Side-chain requirements of a minibinder against ZapA

A binder for this site on ZapA, a cell division protein from Eubacteriales, had to accommodate two kinds of chemistry on one mostly helical surface. Leucine and isoleucine side chains, which favor burial away from water, lay among amides and charged groups, which need water or a polar partner. Every effect on binding described here came from a calculated interface score, with structures modelled and nothing measured.

Target sequence: MKKNKISLRICGSEYIINSEDDPEYVVALGEELDLKMRALLDQNSRLSVTQAAILCALNFADDFKKADTSAENLRSQIQDYLEDAERAMTDSEITKREVERLGKELASLRAKK

Starting 72-residue minibinder: MSSRSSSRSRAERNAEVVATTRRRVSEGLARGLPVTDVGMPILDDLEPEDTPVFFDALIVRVAQLQRERSAQ

Predicted starting complex, target first:
């Protein structure tokens, strides 16, 4: 809708972001990034802020691709299940009609004395 | 223990860093490890001069593996 000016503090530096997204959401993203980057910098003090950011970006991109692949696999599995259910329901209906037909035929034959 | 103190060139060292990074990234990501869990130990084992080559190799290899997963 509107662009908002959103201030983020990441690893001690302030960044101004213009975004149409909810400011509360964008701030939460910045806080998550800040936390992850600080953890890396604490782990290896020779890392620059830029290097920590690159590692985080690669990690987020990989996590996204894994999640995207999982979602596509689930979507495909759901499609397969729906197709199987439709076939099973159709086959069941056909079988039920055949059983009814044969049952009437059998009853008719028994009634003929 | 490293042979980088020998008469090796920067290019030979760079090739060694690329090959090692590609191998360890491929192995770690195949086991489902996060990129940061794979990358940080490699970086810790390198000298500061190797860092740019490491990041280039890491970026390229992660992108390659992501494309291979998407292409099936």
């Amino acid at each position: 809708m509107k662009k908002n000016k959103i201030s983020l503090r990441i690893c001690g530096s302030e960044y101004i972001i213009n975004s149409e997204d909810d400011p509360e959401y964008v701030v939460a993203l910045g806080e998550e990034l800040d936390l992850k980057m600080r953890a890396l910098l604490d782990q290896n003090s020779r890392l620059s802020v830029t290097q920590a950011a690159i590692l985080c970006a690669l990690n987020f991109a990989d996590d996204f691709k894994k999640a995207d692949t999982s979602a596509e696999n689930l979507r495909s599995q759901i499609q397969d299940y729906l197709e199987d259910a439709e076939r099973a329901m159709t086959d069941s209906e056909i079988t039920k009609r055949e059983v009814e037909r044969l049952g009437k035929e059998l009853a008719s034959l028994r009634a003929k004395k | 223990m490293s042979s980088r103190s020998s008469s090796r060139s920067r290019a030979e060292r760079n090739a060694e860093v690329v090959a090692t990074t590609r191998r360890r990234v491929s192995e770690g990501l195949a086991r489902g490890l996060p990129v940061t869990d794979v990358g940080m130990p490699i970086l810790d084992d390198l000298e500061p001069e190797d860092t740019p080559v490491f990041f280039d190799a890491l970026i390229v290899r992660v992108a390659q593996l992501q494309r291979e997963r998407s292409a099936q």

In the starting model, Val35, Thr36, Met40 and Leu43 of binder helix 2 lay along target Leu40, Leu47, Leu55 and Leu58. From binder helix 3, Phe55, Leu58 and Ile59 met target Ile54 and its neighbors, while Arg69 formed a salt bridge with target Asp62. All edits were to the binder. Each variant was built on and compared with the current lead, initially the starting design, and was set aside unless it replaced that lead.

The first variant changed Thr51 to Phe in helix 3, where the threonine only grazed target Gln51. Predicted affinity rose sharply, and this variant became the current lead. The ring lay against target Arg46, Leu47 and Gln51, and binder Thr36 gained a further hydrogen bond to target Asn59. A large aromatic side chain probably covered surface that threonine was too short to reach.

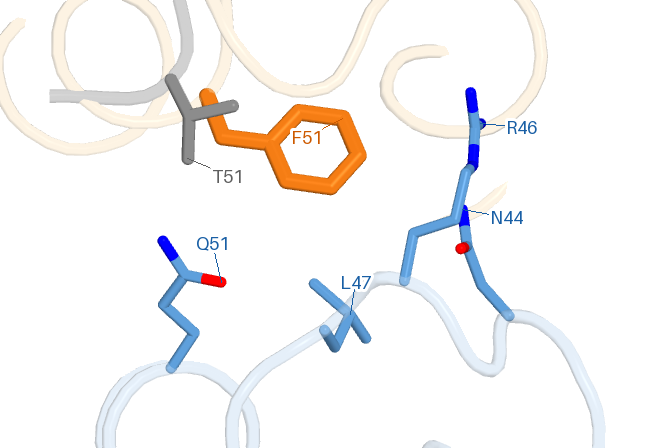
Thr51 to Phe beside target Arg46, Leu47 and Gln51, with the old side chain in gray, the new one in orange and target residues in blue. The close-ups each come from a single predicted structure, whose polar contacts are dashed; the text goes by what most predictions agree on, which may be fewer bonds.

The next variant combined Thr36 to Gln, Met40 to Asn and Leu58 to Tyr. Thr36 had contacted target Leu40 and Leu55 and hydrogen-bonded to Asn59; Met40 had met target Leu40, Gln43 and Leu47; Leu58 had met the target's own Leu58. The combination was predicted to be strongly deleterious. No reliable binding arrangement emerged. Placing polar groups against a leucine-rich surface was a plausible cause, although no single edit could be blamed.

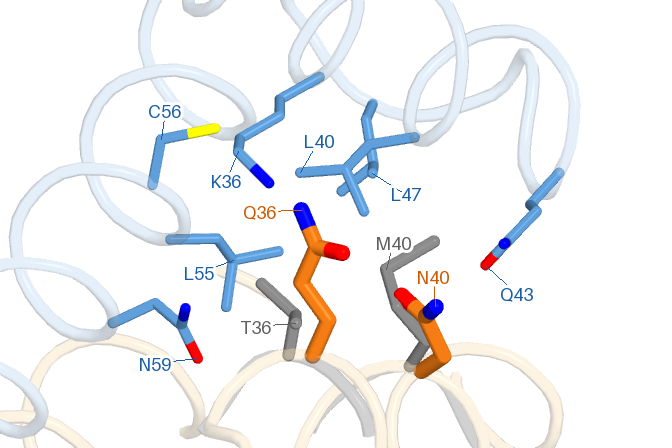
Thr36 to Gln and Met40 to Asn near target Leu40, Leu47, Leu55 and Asn59, with the variant superimposed on the earlier design's pose.

Ser5 to Pro, Leu33 to Glu and Leu58 to Ala were tested together. Ser5, in helix 1, had no persistent target contact, the loop residue Leu33 brushed target Lys66, and Leu58 rested against target Leu58. Predicted affinity was essentially unchanged. Pro5 made no lasting contact, Glu33 skimmed target Asp62 and Lys66, and Ala58 kept only a marginal contact. New interactions elsewhere, including binder Met40 against target Leu55, may have offset the smaller side chain.

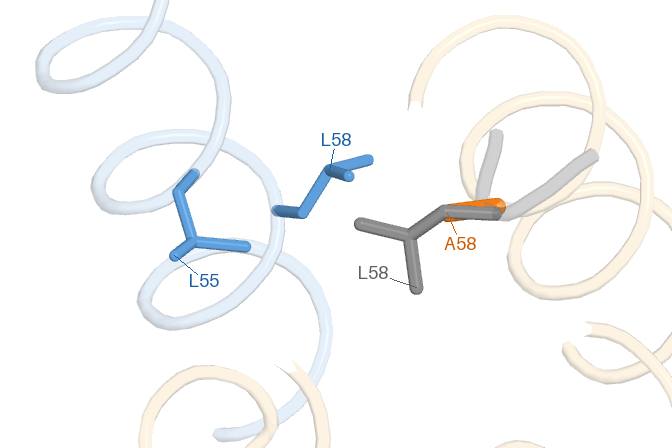
Leu58 to Ala beside target Leu55 and Leu58.

Phe55 to Lys replaced a helix 3 ring that lay against target Leu47, Gln51, Ile54 and Leu55. This variant was expected to be a weaker binder. The model adopted a different pose, with Lys55 hydrogen-bonded to target Gln77 and touching Ile78. The original, largely nonpolar patch presumably could not compensate for burying a charge.

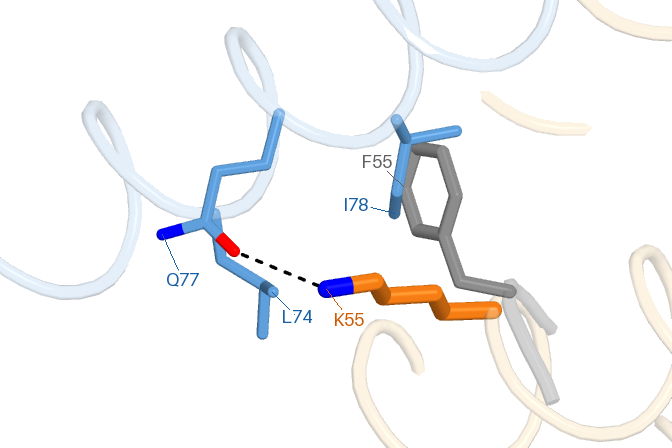
Phe55 to Lys near target Leu74, Gln77 and Ile78, with the old binder superimposed on the new pose.

Leu29 to Met altered a helix 1 residue in glancing contact with target Asp62. The edit was predicted to be neutral. Methionine made the same faint contact, as suited an exchange of similar nonpolar side chains at the rim.

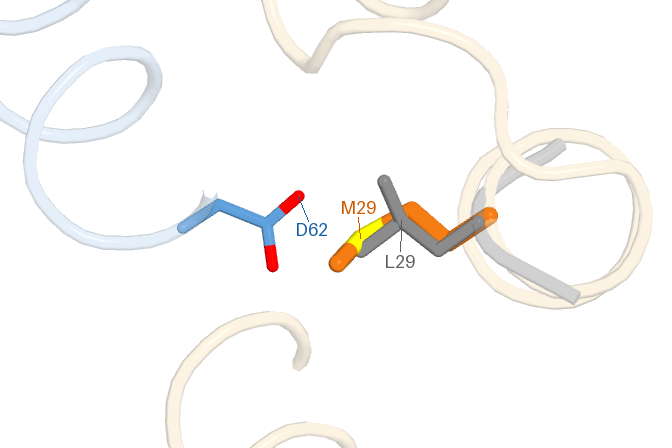
Leu29 to Met beside target Asp62.

Leu29 to Met was then combined with Ala63 to Pro and Gln66 to Ile, both in helix 3. Leu29 had grazed target Asp62, Ala63 had no regular partner, and Gln66 had leaned on target Lys65. The variant was superior by the score and became the current lead, carrying all three edits forward. Ile66 contacted target Asp62 as well as Lys65, and binder Arg69 now lay against target Lys66 despite their like charges. Met29 remained marginal and Pro63 had no lasting contact. Isoleucine covering the carbon portions of charged side chains offered one explanation, but neither it nor the proline was tested alone.

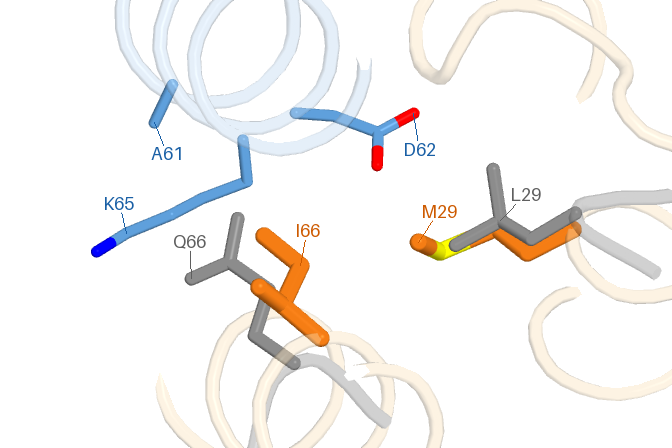
Gln66 to Ile and Leu29 to Met near target Ala61, Asp62 and Lys65.

Ala11 to Pro changed a helix 1 position that did not engage the target. Predicted affinity held level. Proline also stayed clear of the target, so any distortion of this helix apparently mattered little to the interface.

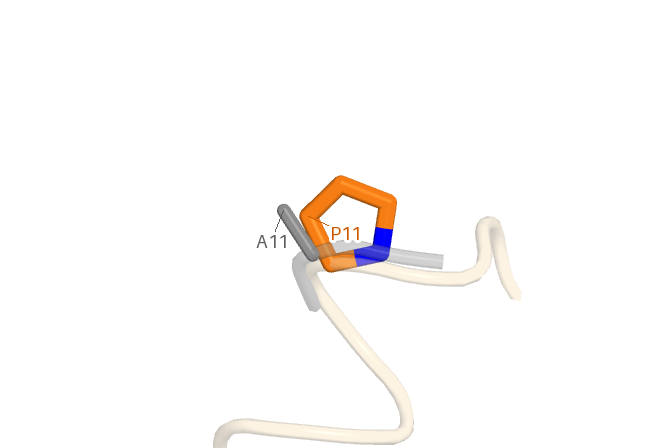
Ala11 to Pro, with no target residue near enough to be drawn.

Another variant made three edits in helix 3: Phe51 to His, Phe55 to Tyr and Ile59 to Arg. The phenylalanines had together covered target Arg46, Leu47, Gln51, Ile54 and Leu55, and Ile59 had met target Ile54. Predicted affinity fell steeply, and the binder could not be placed with confidence. Each edit added polarity to a nonpolar face, which probably made its burial costly, though their individual effects were unresolved.

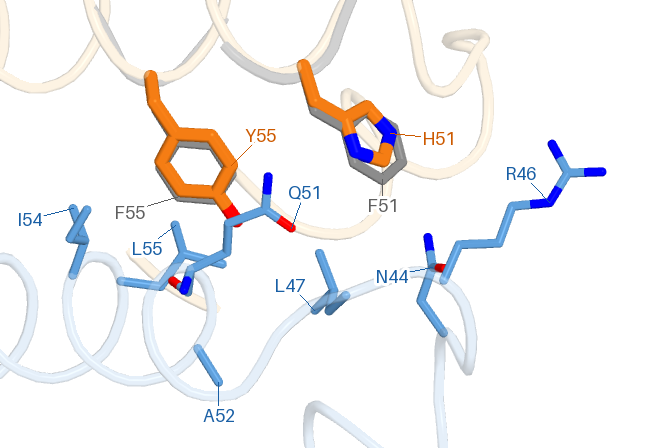
Phe55 to Tyr and Phe51 to His near target Arg46, Leu47, Gln51, Ile54 and Leu55.

Met29 to Gln was accompanied by Leu43 to Phe and Asp44 to Gln in helix 2. Met29 had brushed target Asp62, Leu43 had touched target Leu47 and made a backbone hydrogen bond to Arg46, and Asp44 had hydrogen-bonded to target Asn44. The variant was inferior by the score. Gln29 hydrogen-bonded to target Asp62, and Phe43 and Gln44 kept the old interactions while adding others with target Arg46. However, binder Phe51 lost target Leu47, Pro48 lost target Arg46, and Met40 exchanged target Gln43 for Leu55. The bulkier residues may have displaced well-fitted neighbors.

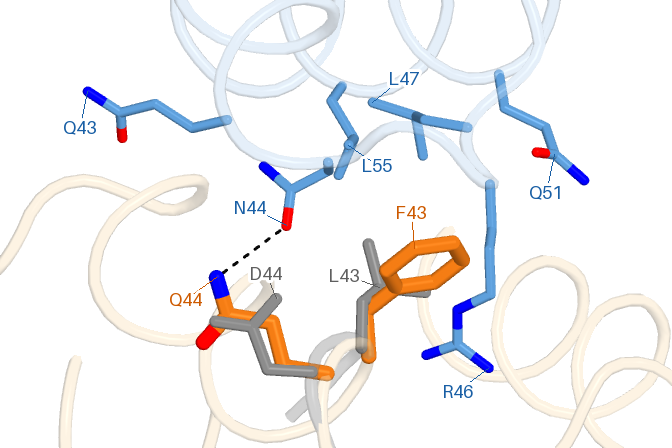
Leu43 to Phe and Asp44 to Gln near target Asn44, Arg46 and Leu47.

Arg8 to Leu removed a charge from a helix 1 position with no consistent target partner. The score did not distinguish this variant from the current lead. Leucine found no partner either, in keeping with a position outside the interface.

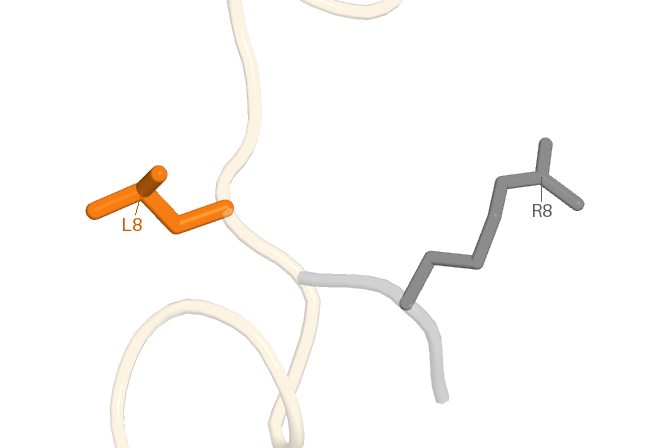
Arg8 to Leu, with the old binder superimposed on the new pose and no target residue within drawing range.

Val38 to Ile and Asp45 to Glu, in helix 2, were combined with Arg67 to Ala in helix 3. None of the original residues maintained contact with the target. The set was predicted to be neutral. The replacements were equally uninvolved, suggesting some freedom even within the binding helices.

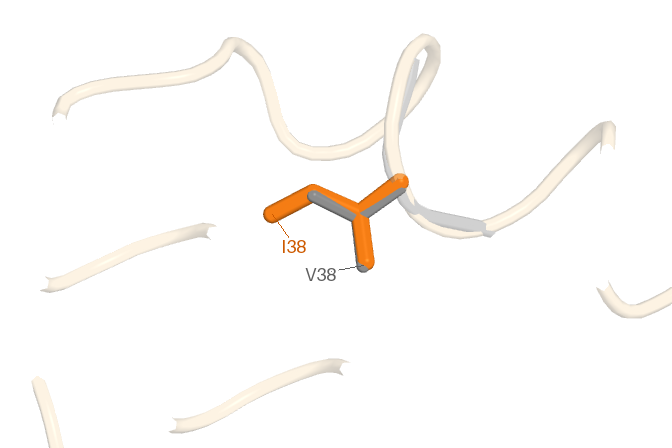
Val38 to Ile, with no target residue close enough to appear.

The following variant carried Leu43 to Trp, Asp44 to Asn and Arg69 to Gln. Leu43 had engaged target Arg46 and Leu47, Asp44 had hydrogen-bonded to target Asn44, and Arg69 had paired with target Asp62 while lying against Lys66. It was expected to be a much weaker binder. Trp43 extended to target Gln51, but the new amides made only faint contacts, losing the hydrogen bond and the salt bridge. Binder Val35, Met40 and Pro48 also lost contacts, although Met40 and Ile66 gained others. Loss of polar anchors, crowding by tryptophan, or both could have been responsible.

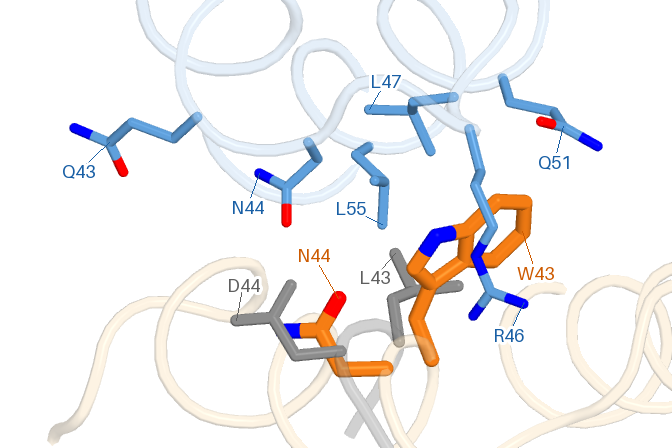
Leu43 to Trp and Asp44 to Asn near target Asn44, Arg46, Leu47 and Gln51.

Two loop edits, Leu33 to His and Leu46 to Trp, were joined by Ile66 to Arg. Leu33 had skimmed target Asp62 and Lys66, Leu46 had made a backbone hydrogen bond to target Arg46, and Ile66 had covered target Asp62 and Lys65. The variant was far inferior by the score. His33 lost touch with the target, while Trp46 kept the backbone bond. Arg66 formed a salt bridge with target Asp62 but sat near the positive target Lys66. Meanwhile, binder Arg69 lost its own bridge, Gly32 its backbone bond to target Lys66, and Val62 its contact with target Leu58. The two arginines may have competed for one carboxylate, although the loop edits could also have contributed.

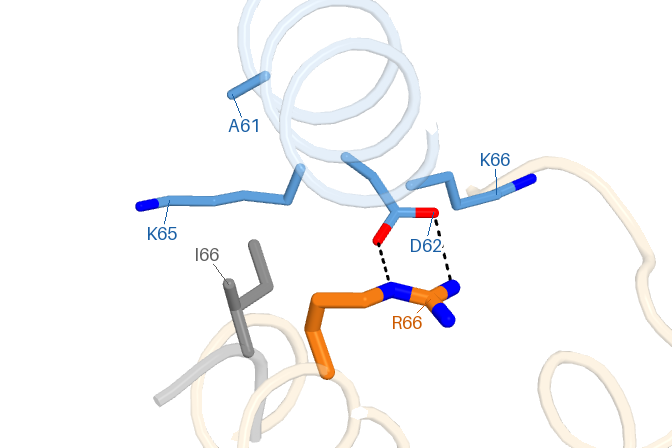
Ile66 to Arg beside target Asp62, Lys65 and Lys66.

Leu58 to Ala was examined alone, shortening the helix 3 side chain that met target Leu58. Predicted affinity neither rose nor fell appreciably. Alanine scarcely reached that leucine, but binder Met40, Asp44 and Ile66 gained interactions with target Leu55, Gln43 and Ala61, respectively. The leucine pairing thus seemed dispensable, perhaps because the interface could settle around the gap.

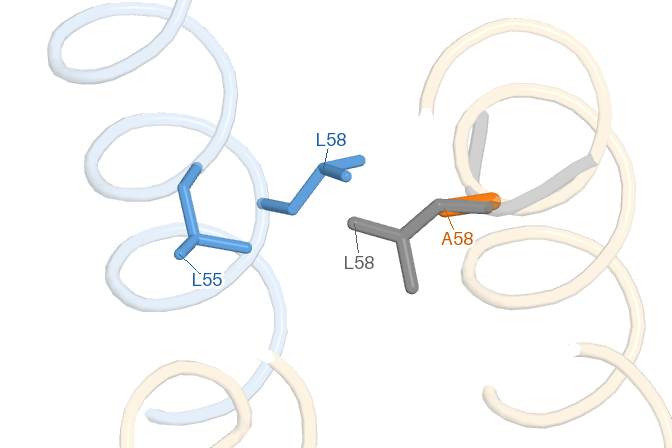
Leu58 to Ala with target Leu55 and Leu58.

Ser2 to Leu changed a residue at the start of helix 1 that had no stable contact with the target. The predicted effect was neutral. The added nonpolar side chain likewise found nothing on the target to cover.

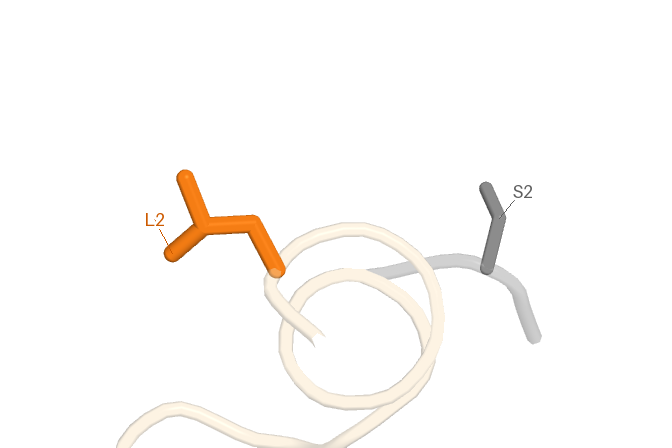
Ser2 to Leu, with the old binder superimposed on the new pose and no target residue near enough to show.

A further variant combined Leu43 to Phe, Asp44 to Pro and Phe55 to Tyr. Leu43 and Asp44 had held the target loop at Asn44, Arg46 and Leu47, while Phe55 had covered target Leu47, Gln51, Ile54 and Leu55. Predicted affinity fell. Phe43 and Pro44 both disengaged, and Tyr55 hydrogen-bonded to the backbone of target Gln51 but lost Ile54. Binder Gly32 and Thr36 lost backbone hydrogen bonds, despite new contacts elsewhere. Proline, which lacks a polar side chain and can distort helices, may have unsettled helix 2, but its effect was not isolated.

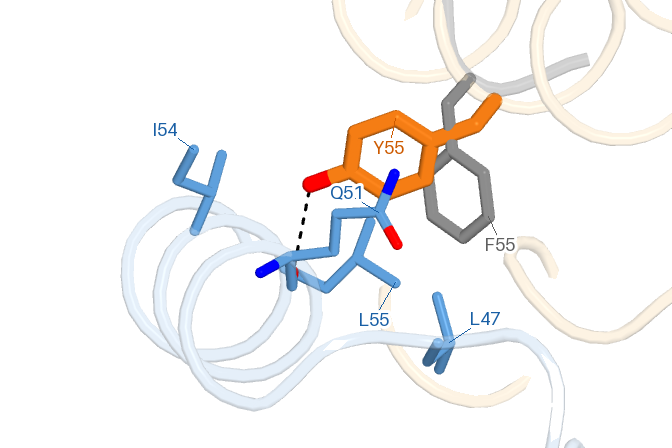
Phe55 to Tyr near target Leu47, Gln51, Ile54 and Leu55, with the old binder superimposed on the new pose.

Phe55 to Lys was applied to the current lead, in which the ring still contacted target Leu47, Gln51, Ile54 and Leu55. Here the edit was predicted to be strongly deleterious. The pose changed again, bringing Lys55 to target Gln77 and Ile78. Obtaining this shift in two backgrounds supported the inference that Phe55 anchored the binder at the original site.

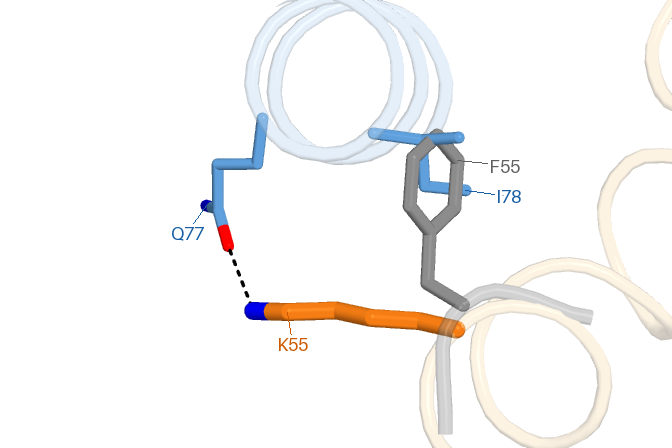
Phe55 to Lys near target Gln77 and Ile78, with the old binder superimposed on the new pose.

The best design overall carried Leu29 to Met, Thr51 to Phe, Ala63 to Pro and Gln66 to Ile. It was expected to be a much stronger binder than the starting design, and its interface was modelled with confidence.

Final sequence: MSSRSSSRSRAERNAEVVATTRRRVSEGMARGLPVTDVGMPILDDLEPEDFPVFFDALIVRVPQLIRERSAQ

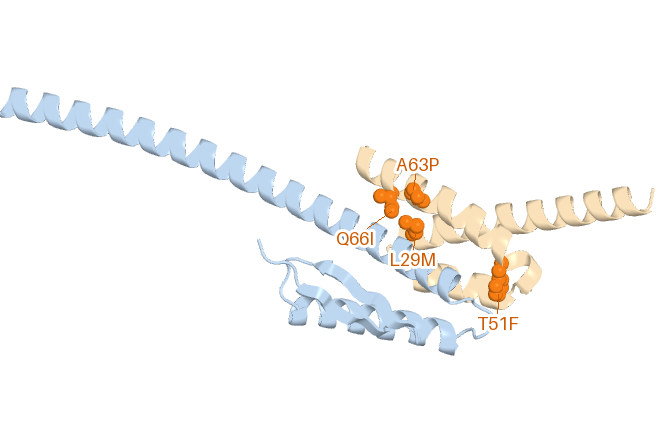
The whole final complex, with the target in pale blue, the binder in pale orange and side chains that differ from the start as orange spheres.

The predictions favored a nonpolar core with a few well-placed polar contacts around it. The clearest preferences, each supported by single edits, were for phenylalanine at binder position 51, over target Arg46, Leu47 and Gln51, and at position 55, over target Leu47, Gln51, Ile54 and Leu55. Combined edits suggested keeping binder Met40, Leu43 and Ile59 as medium-sized nonpolar residues, and Thr36 as a compact partner for target Asn59 beside the unedited Val35. At the edges, they favored binder Asp44 hydrogen-bonded to target Asn44, nonpolar Ile66 against target Asp62 and Lys65, and Arg69 bridging to target Asp62.

Binder position 58 tolerated alanine, and the sampled helix 1 positions away from the target were permissive. The predictions argued most directly against a positive charge at binder position 55. With less certainty, they also disfavored added polarity across the core, aromatic bulk at position 43 together with replacement of Asp44, and a second arginine near target Asp62 and Lys66. New hydrogen bonds or salt bridges did not raise predicted affinity in variants that gave up established contacts.